# A minibinder against the helix and strand surface of a DUF4174 protein

The binder covers a patch of the DUF4174 domain-containing protein from Bernardetia litoralis where a helical stretch lies next to a strand and a loop. Leucines and isoleucines give the patch a nonpolar floor, with lysines, glutamates and glutamines around it. All structures and binding outcomes here are computed predictions, and none comes from an experiment.

Target sequence, possibly one domain of the protein: MDKKTDVLAQYQWKNRIVVIFSENKENDIFKKQIQLFLENKEELKERDLVIFQVFKNEGRNPNQKIISNSDIELLQKRFDFHFDTENKNNFAVFLVGKDGGTKLKTENKTLNIENLFGVIDAMPMRQSEIKR

Starting binder, 87 residues: MLKLVEMATVSSPEEFKKRFSDYGVTVDKDGNVYYNGKKVKKEPDPVVAGFMSAFLAEKDGKKYRVEVFRVEDSWTVFVYEIVEKQQ

Modelled complex:
Amino acid sequence: MDKKTDVLAQYQWKNRIVVIFSENKENDIFKKQIQLFLENKEELKERDLVIFQVFKNEGRNPNQKIISNSDIELLQKRFDFHFDTENKNNFAVFLVGKDGGTKLKTENKTLNIENLFGVIDAMPMRQSEIKR
Amino acid sequence: MLKLVEMATVSSPEEFKKRFSDYGVTVDKDGNVYYNGKKVKKEPDPVVAGFMSAFLAEKDGKKYRVEVFRVEDSWTVFVYEIVEKQQ
């Protein structure tokens, strides 16, 4: 089977996903991003958001469990992301909608929380959720 | 009914104790959370990329829900007062 199930597939139609790529946990942009999520946790939860963390040599799913090296490689391929110290490509954040499509990307800066909510709230599926 | 009365982030067990020990809660260097000396279970929280411990506390005759989040090397605490609904 050439399709190892992408670790994101189990979340399709259930959650919006943020995938954070960071060279390491000590990266200041990474720390800032995590604090922004924490400060807005109830609003993120309301939007069914879950977070994957992908570091250079380790990845974690939303339940803080280590994902395999092959999962990391598949995620890097999916988002066309490669850590590159020469070009200082040390941090990126991607938003994946419930339909499985990539909706936002940042590189080497935090994903702004207001921008994140604005993009999510403009989605037809989000608007349907609000009207319920 | 829950009313948020405090939110704070601290970076050491000593700072944590100074700020939150009146709720009966402390932490150690390994990230464990204790309520009245008993370790509180921590669970992963998928929306904050970290771990959460939650418990009910009592202080000065009032009841609280306390949520303690451990993310990397800091703690962020949310304290909610539990307020009974008046008709």

Every mutation is in the binder. Each trial is made on, and compared with, the working design, the most favorable sequence up to that point.

## The sheet and loop facing the target's helices

Trial 1 combines F69Y and F78M, and the modelled interaction gets much weaker. In the starting binder, F69 on strand 6 rests against target L38 and K41, and F78 on strand 7 also meets K41. The variant cannot be placed reliably, so neither the added hydroxyl nor the lost ring can be singled out.

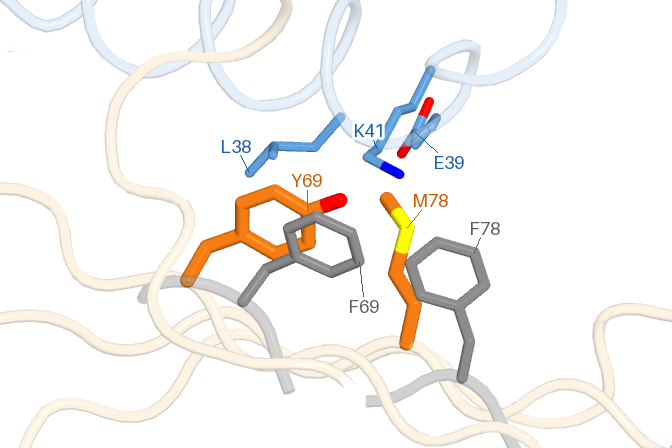
F69Y and F78M near target L38, E39 and K41, with old side chains in gray, new ones in orange and target residues in blue. Here and below, any dashes link polar atoms that lie close in one sampled model; the discussion ignores those that don't recur across predictions.

Trial 2, V47T, is expected to reduce affinity sharply. The binder's V47 sits in a loop against target L44 and K45. Threonine keeps the branched shape but replaces a methyl with a hydroxyl, which may be costly beside a leucine. No dependable pose emerges to check this.

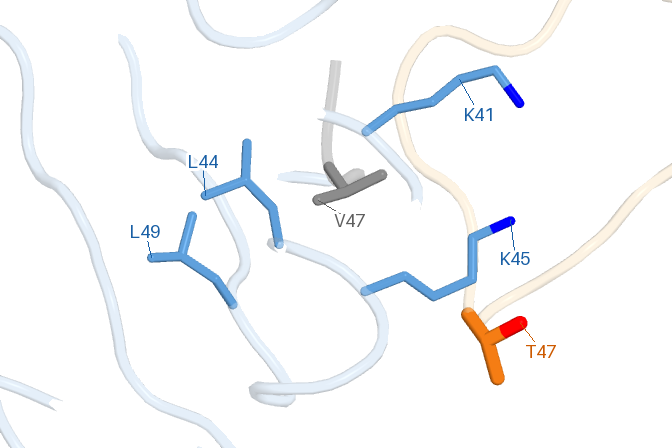
V47T superimposed on the earlier pose, near target K41, L44, K45 and L49.

Trial 3 pairs V47T with E72D and gives a better predicted binder. The binder's T47 retains the contacts with target L44 and K45 and adds a hydrogen bond to the backbone of target L49, a partner for its hydroxyl. In another binder loop, D72 still touches target K25 but lacks the salt bridge that E72 makes to target R60. Only E72D separates this trial from the previous one, so aspartate matters alongside T47, though its contacts do not show why. Both mutations enter the working design.

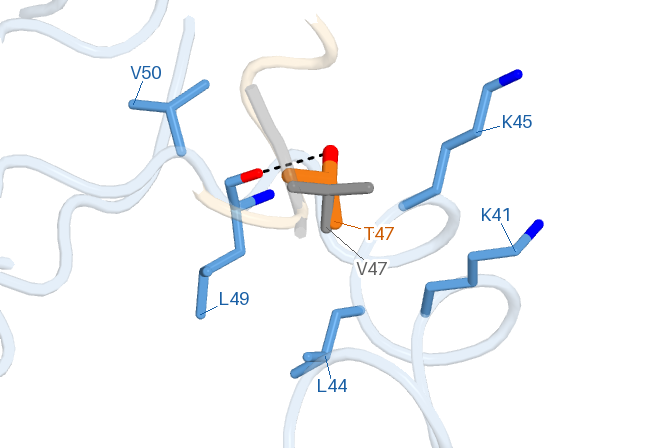
V47T among target K41, L44, K45, L49 and V50.

## Strand 6 and the contact loops

In trial 4, V71L is predicted to be very harmful. The binder's V71, on strand 6, lies against target I34. Leucine is longer and less suited to a strand, but with the variant's placement uncertain, the cause stays open.

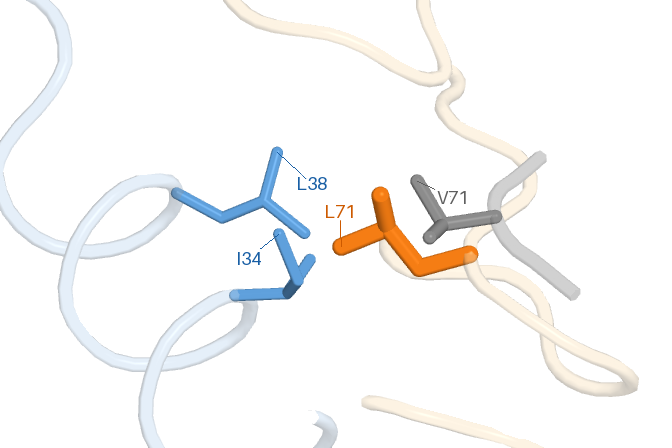
V71L overlaid on the earlier pose, beside target I34 and L38.

Trial 5 makes T47S and D72E, and the result is a far poorer predicted binder. Serine removes a methyl from the side chain facing target L44 and K45, while glutamate restores the longer acid near target K25. No trustworthy complex is found, and either change could be responsible.

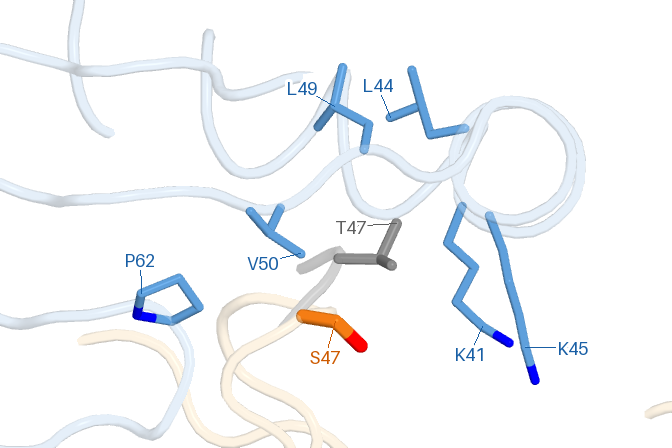
T47S placed on the earlier pose, with target K41, L44, K45, L49, V50 and P62.

With T9N and D72R in trial 6, the modelled interaction becomes much weaker. The binder's T9, on strand 1, hydrogen-bonds to target Q35, and its D72 touches target K25. Arginine could be repelled by that lysine and asparagine could disturb the hydrogen bond, but the pose is too uncertain to tell.

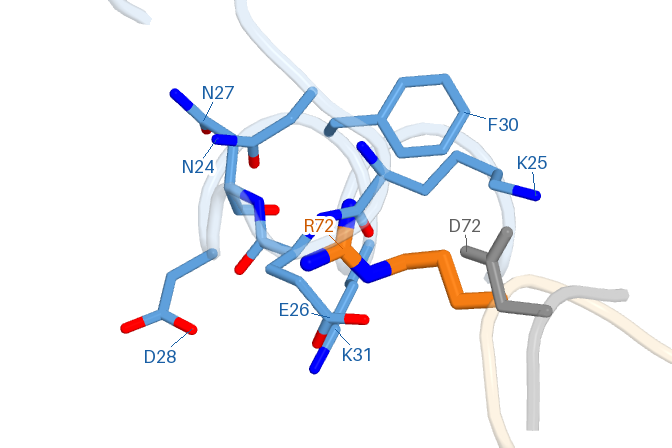
D72R superimposed on the earlier pose, near target K25, F30 and K31.

Trial 7, S74T, is expected to enhance affinity. Neither side chain at this strand 7 position keeps a consistent contact with the target, so the interface offers no direct explanation. Threonine's preference for strands may steady the binder's sheet. T74 joins the working design.

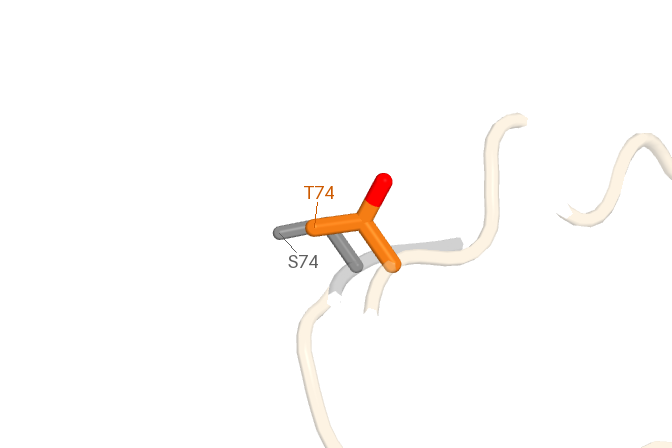
S74T, with no target residue near enough to be drawn.

Trial 8 tests T47S alone, and it is predicted to be strongly harmful. Serine could in principle still hydrogen-bond to the backbone of target L49, yet the variant has no reliable pose. This suggests that threonine's methyl matters, either by filling space near target L44 and K45 or by holding the loop's shape.

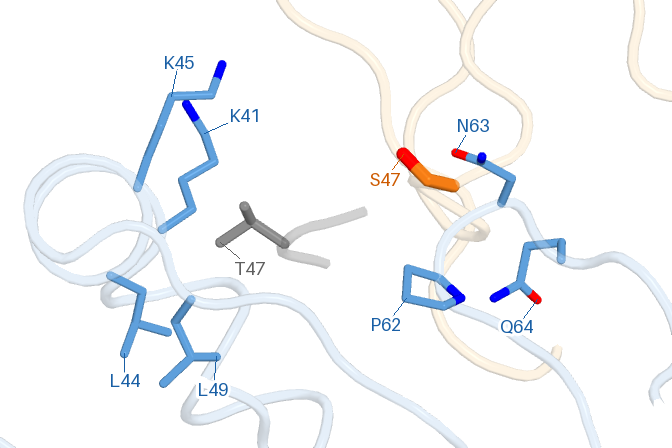
T47S overlaid on the earlier pose, near target K41, L44, K45 and L49.

Trial 9 returns to V71L, which is now predicted to be harmless, though no improvement. Leucine keeps the contact with target I34 and also reaches Q35. The binder's D72 trades a salt bridge to target R60, present in the current working design, for one to K31. Binder T76 gains a hydrogen bond to target Q35, while binder D73 loses its bridge to target K25. These changes may cancel, and V71 stays. Only S74T distinguishes this variant from that of trial 4, so tolerance for leucine appears to depend on its surroundings.

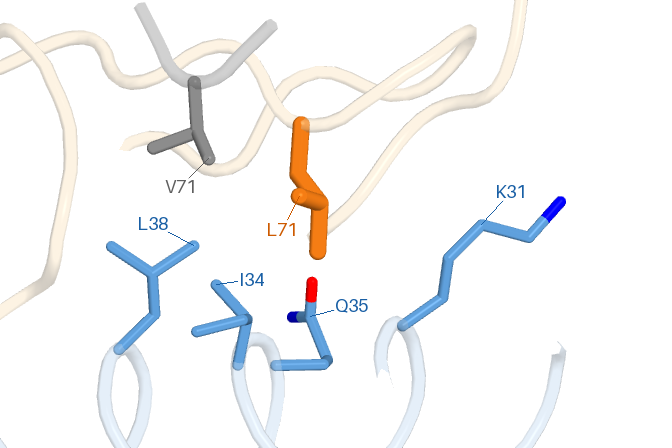
V71L beside target K31, I34, Q35 and L38.

## The segment along the target's strand

Trial 10, T47D with G50R, is expected to reduce affinity greatly. Aspartate puts a charge where the binder's T47 meets target L44 and K45. Arginine adds bulk on strand 5, where the binder's G50 only grazes target Q64. Either could be disruptive, and no credible pose is available to separate them.

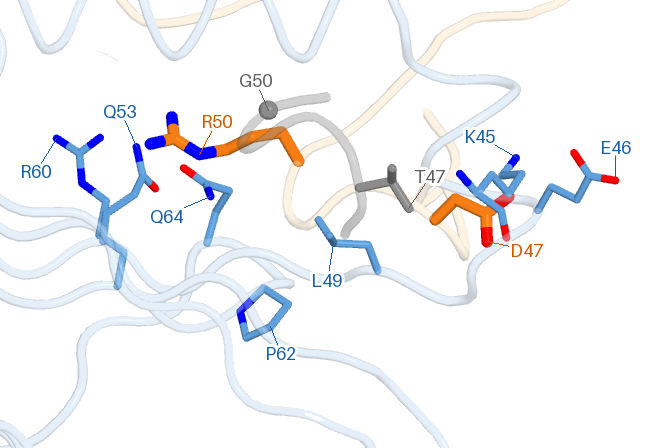
T47D and G50R placed on the earlier pose, near target K45, L49, Q53, R60 and Q64.

Trial 11 introduces A49P and G50F and yields a poorer predicted binder. Proline keeps alanine's contacts with target I51 and Q53 and adds I34, while phenylalanine reaches target I34 and L38. Other contacts form too, including a salt bridge from binder D45 to target K41. However, binder P44 leaves target N63, and binder P46 loses both its contact with target V50 and its backbone hydrogen bond to I51. The added nonpolar contact apparently does not repay the loss of that strand pairing.

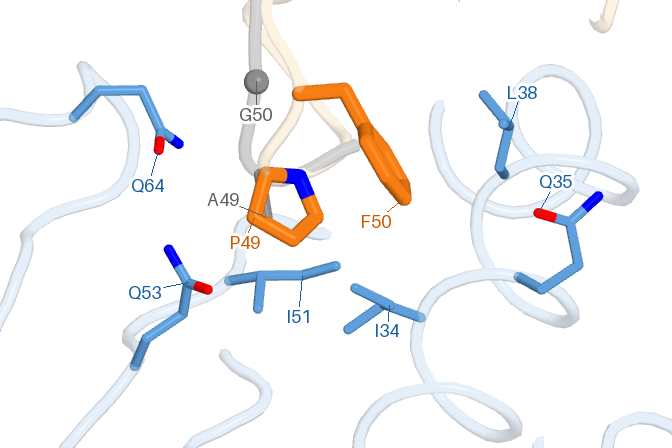
A49P and G50F among target I34, L38, I51, Q53 and Q64.

G50P and E67Y, in trial 12, make the modelled interaction far weaker. Proline constrains the binder's backbone near target Q64, and tyrosine removes the charge with which E67, on strand 6, forms a salt bridge to target K41. Both are plausible costs, but the variant's position on the target is unresolved.

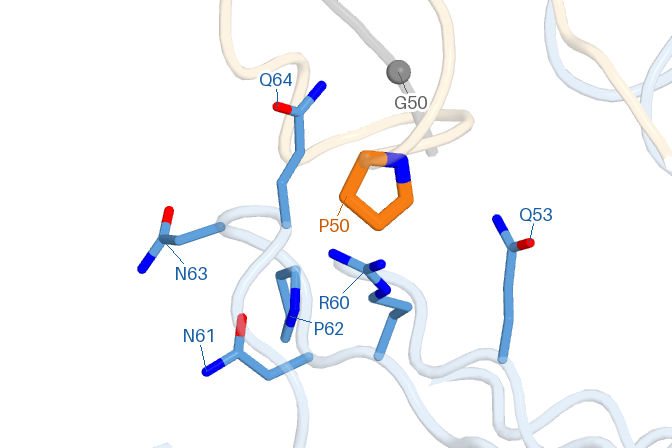
G50P near target Q53, R60, P62, N63 and Q64.

Trial 13, P46H, is predicted to be very harmful. Histidine in this binder loop preserves the backbone hydrogen bond to target I51 and the contact with P62, and even adds a hydrogen bond to N63. It loses proline's contact with target V50. That nonpolar fit, or proline's rigidity, seems to be worth more than an extra polar bond.

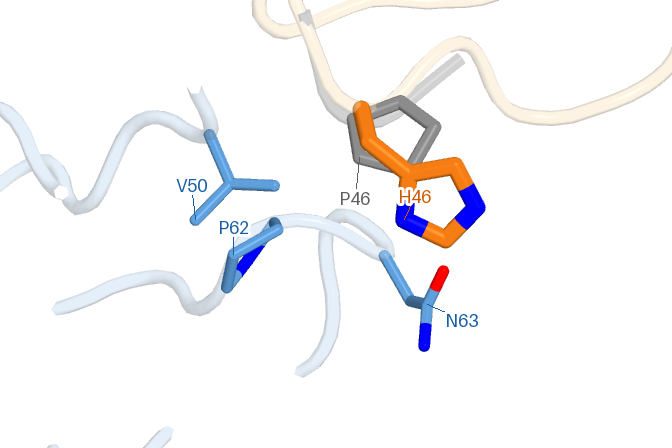
P46H beside target V50, P62 and N63.

Trial 14 isolates A49P, which gives a much poorer predicted binder. Alanine fits against target I51 and Q53, whereas the proline variant settles into no convincing pose. Proline lacks a backbone NH and may distort strand 5. The smaller penalty in trial 11 suggests that G50F partly compensates there.

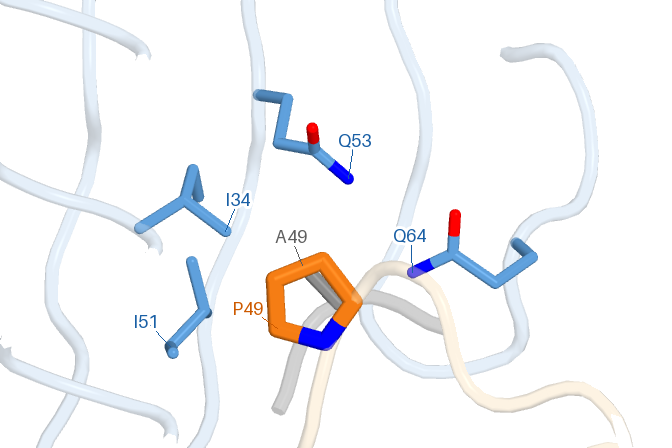
A49P near target I34, I51, Q53 and Q64.

## The sheet over the target's helical face

In trial 15, E67I is expected to reduce affinity severely. The binder's E67 lies near the like-charged target E42, but it also pairs with target K41. Isoleucine can make no such salt bridge. Although the resulting pose is doubtful, the outcome suggests that the attraction outweighs the repulsion.

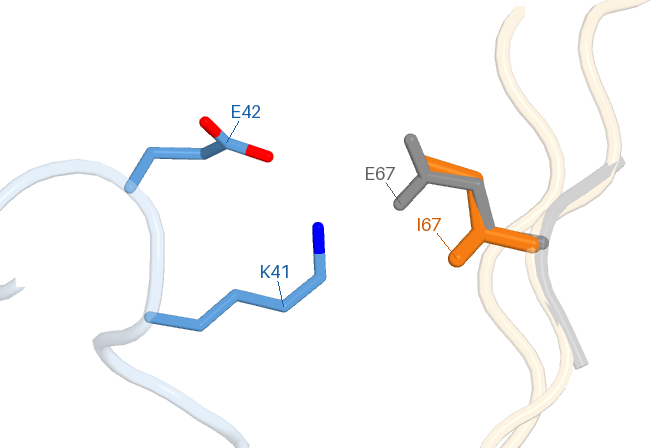
E67I superimposed on the earlier pose, beside target K41 and E42.

The modelled interaction gets weaker with M7K in trial 16. Methionine on strand 1 leans on target E39, whereas lysine hydrogen-bonds to that residue's backbone without forming a salt bridge. Binder F78 gains contact with target L38, but the bridges from binder D72 and D73 to target R60 and K25 disappear. A positive charge near an acid evidently does not guarantee an ion pair.

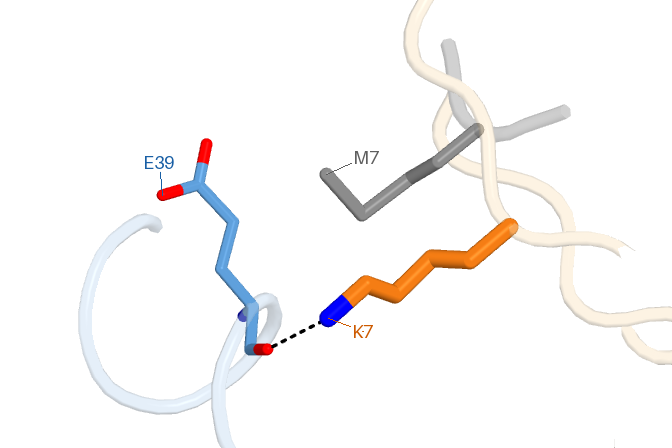
M7K next to target E39.

Trial 17, F69G, is predicted to be helpful. The binder gives up a ring that lies against target L38 and K41, and glycine only brushes L38. In exchange, binder M52 reaches target L38, P44 contacts target Q64, and T9 hydrogen-bonds to target E39. The vacated space may let the sheet settle more favorably. The bridges to target R60 and K25 vanish here too, so their loss alone is unlikely to explain trial 16. G69 is kept.

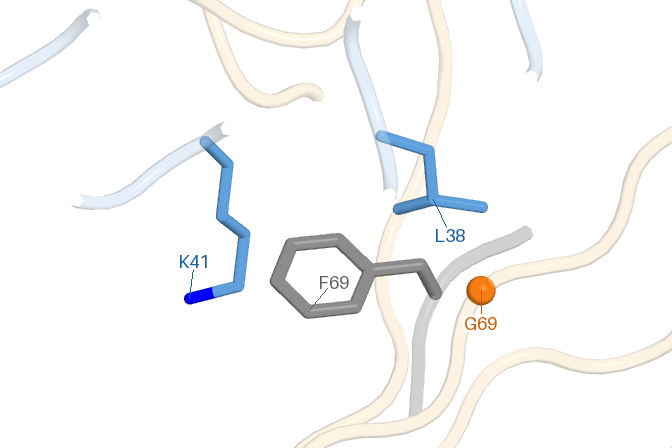
F69G beside target L38 and K41.

## The complete interface

The best design overall carries V47T, F69G, E72D and S74T. It is a far better predicted binder than the start, and its interface is modelled with confidence.

Final sequence: MLKLVEMATVSSPEEFKKRFSDYGVTVDKDGNVYYNGKKVKKEPDPTVAGFMSAFLAEKDGKKYRVEVGRVDDTWTVFVYEIVEKQQ

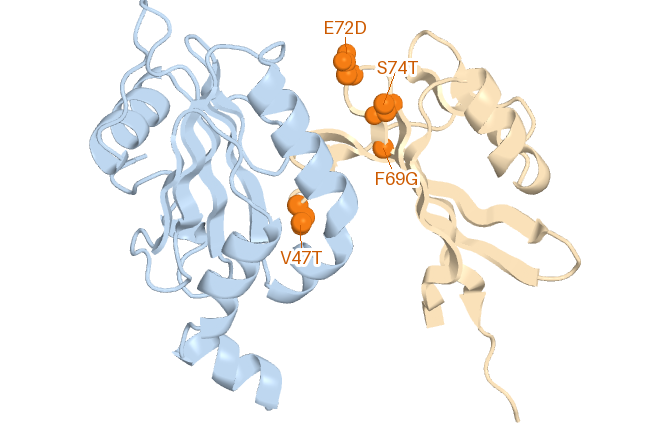
The whole final complex, with the target in pale blue, the binder in pale orange and the side chains that differ from the start as orange spheres.

The predictions favor a binder that follows the target's strand with its backbone undisturbed. Binder P46 fits against target V50 and P62 and makes a backbone hydrogen bond to I51, while a small A49 sits by target I51 and Q53. Binder position 47 does best as threonine, tested successfully alongside D72, combining contact with target L44 and K45 with a hydrogen bond to the L49 backbone.

Over the helices, the models favor nonpolar cover for target L38 and K41 from binder V48, M52 and F78, with room left at position 69. Binder V71 covers target I34, and M7 lies against target E39. Acids at binder positions 45, 67 and 72 pair with target K45, K41 and K31, respectively. In the final model, binder T74 and T76 both hydrogen-bond to target Q35, and T9 to E39.

The predictions disfavor serine at binder position 47, histidine at 46, proline at 49, lysine at 7 and loss of the acid at 67. They also caution against adding contacts at the expense of the strand pairing, and against judging a mutation apart from the rest of the sequence.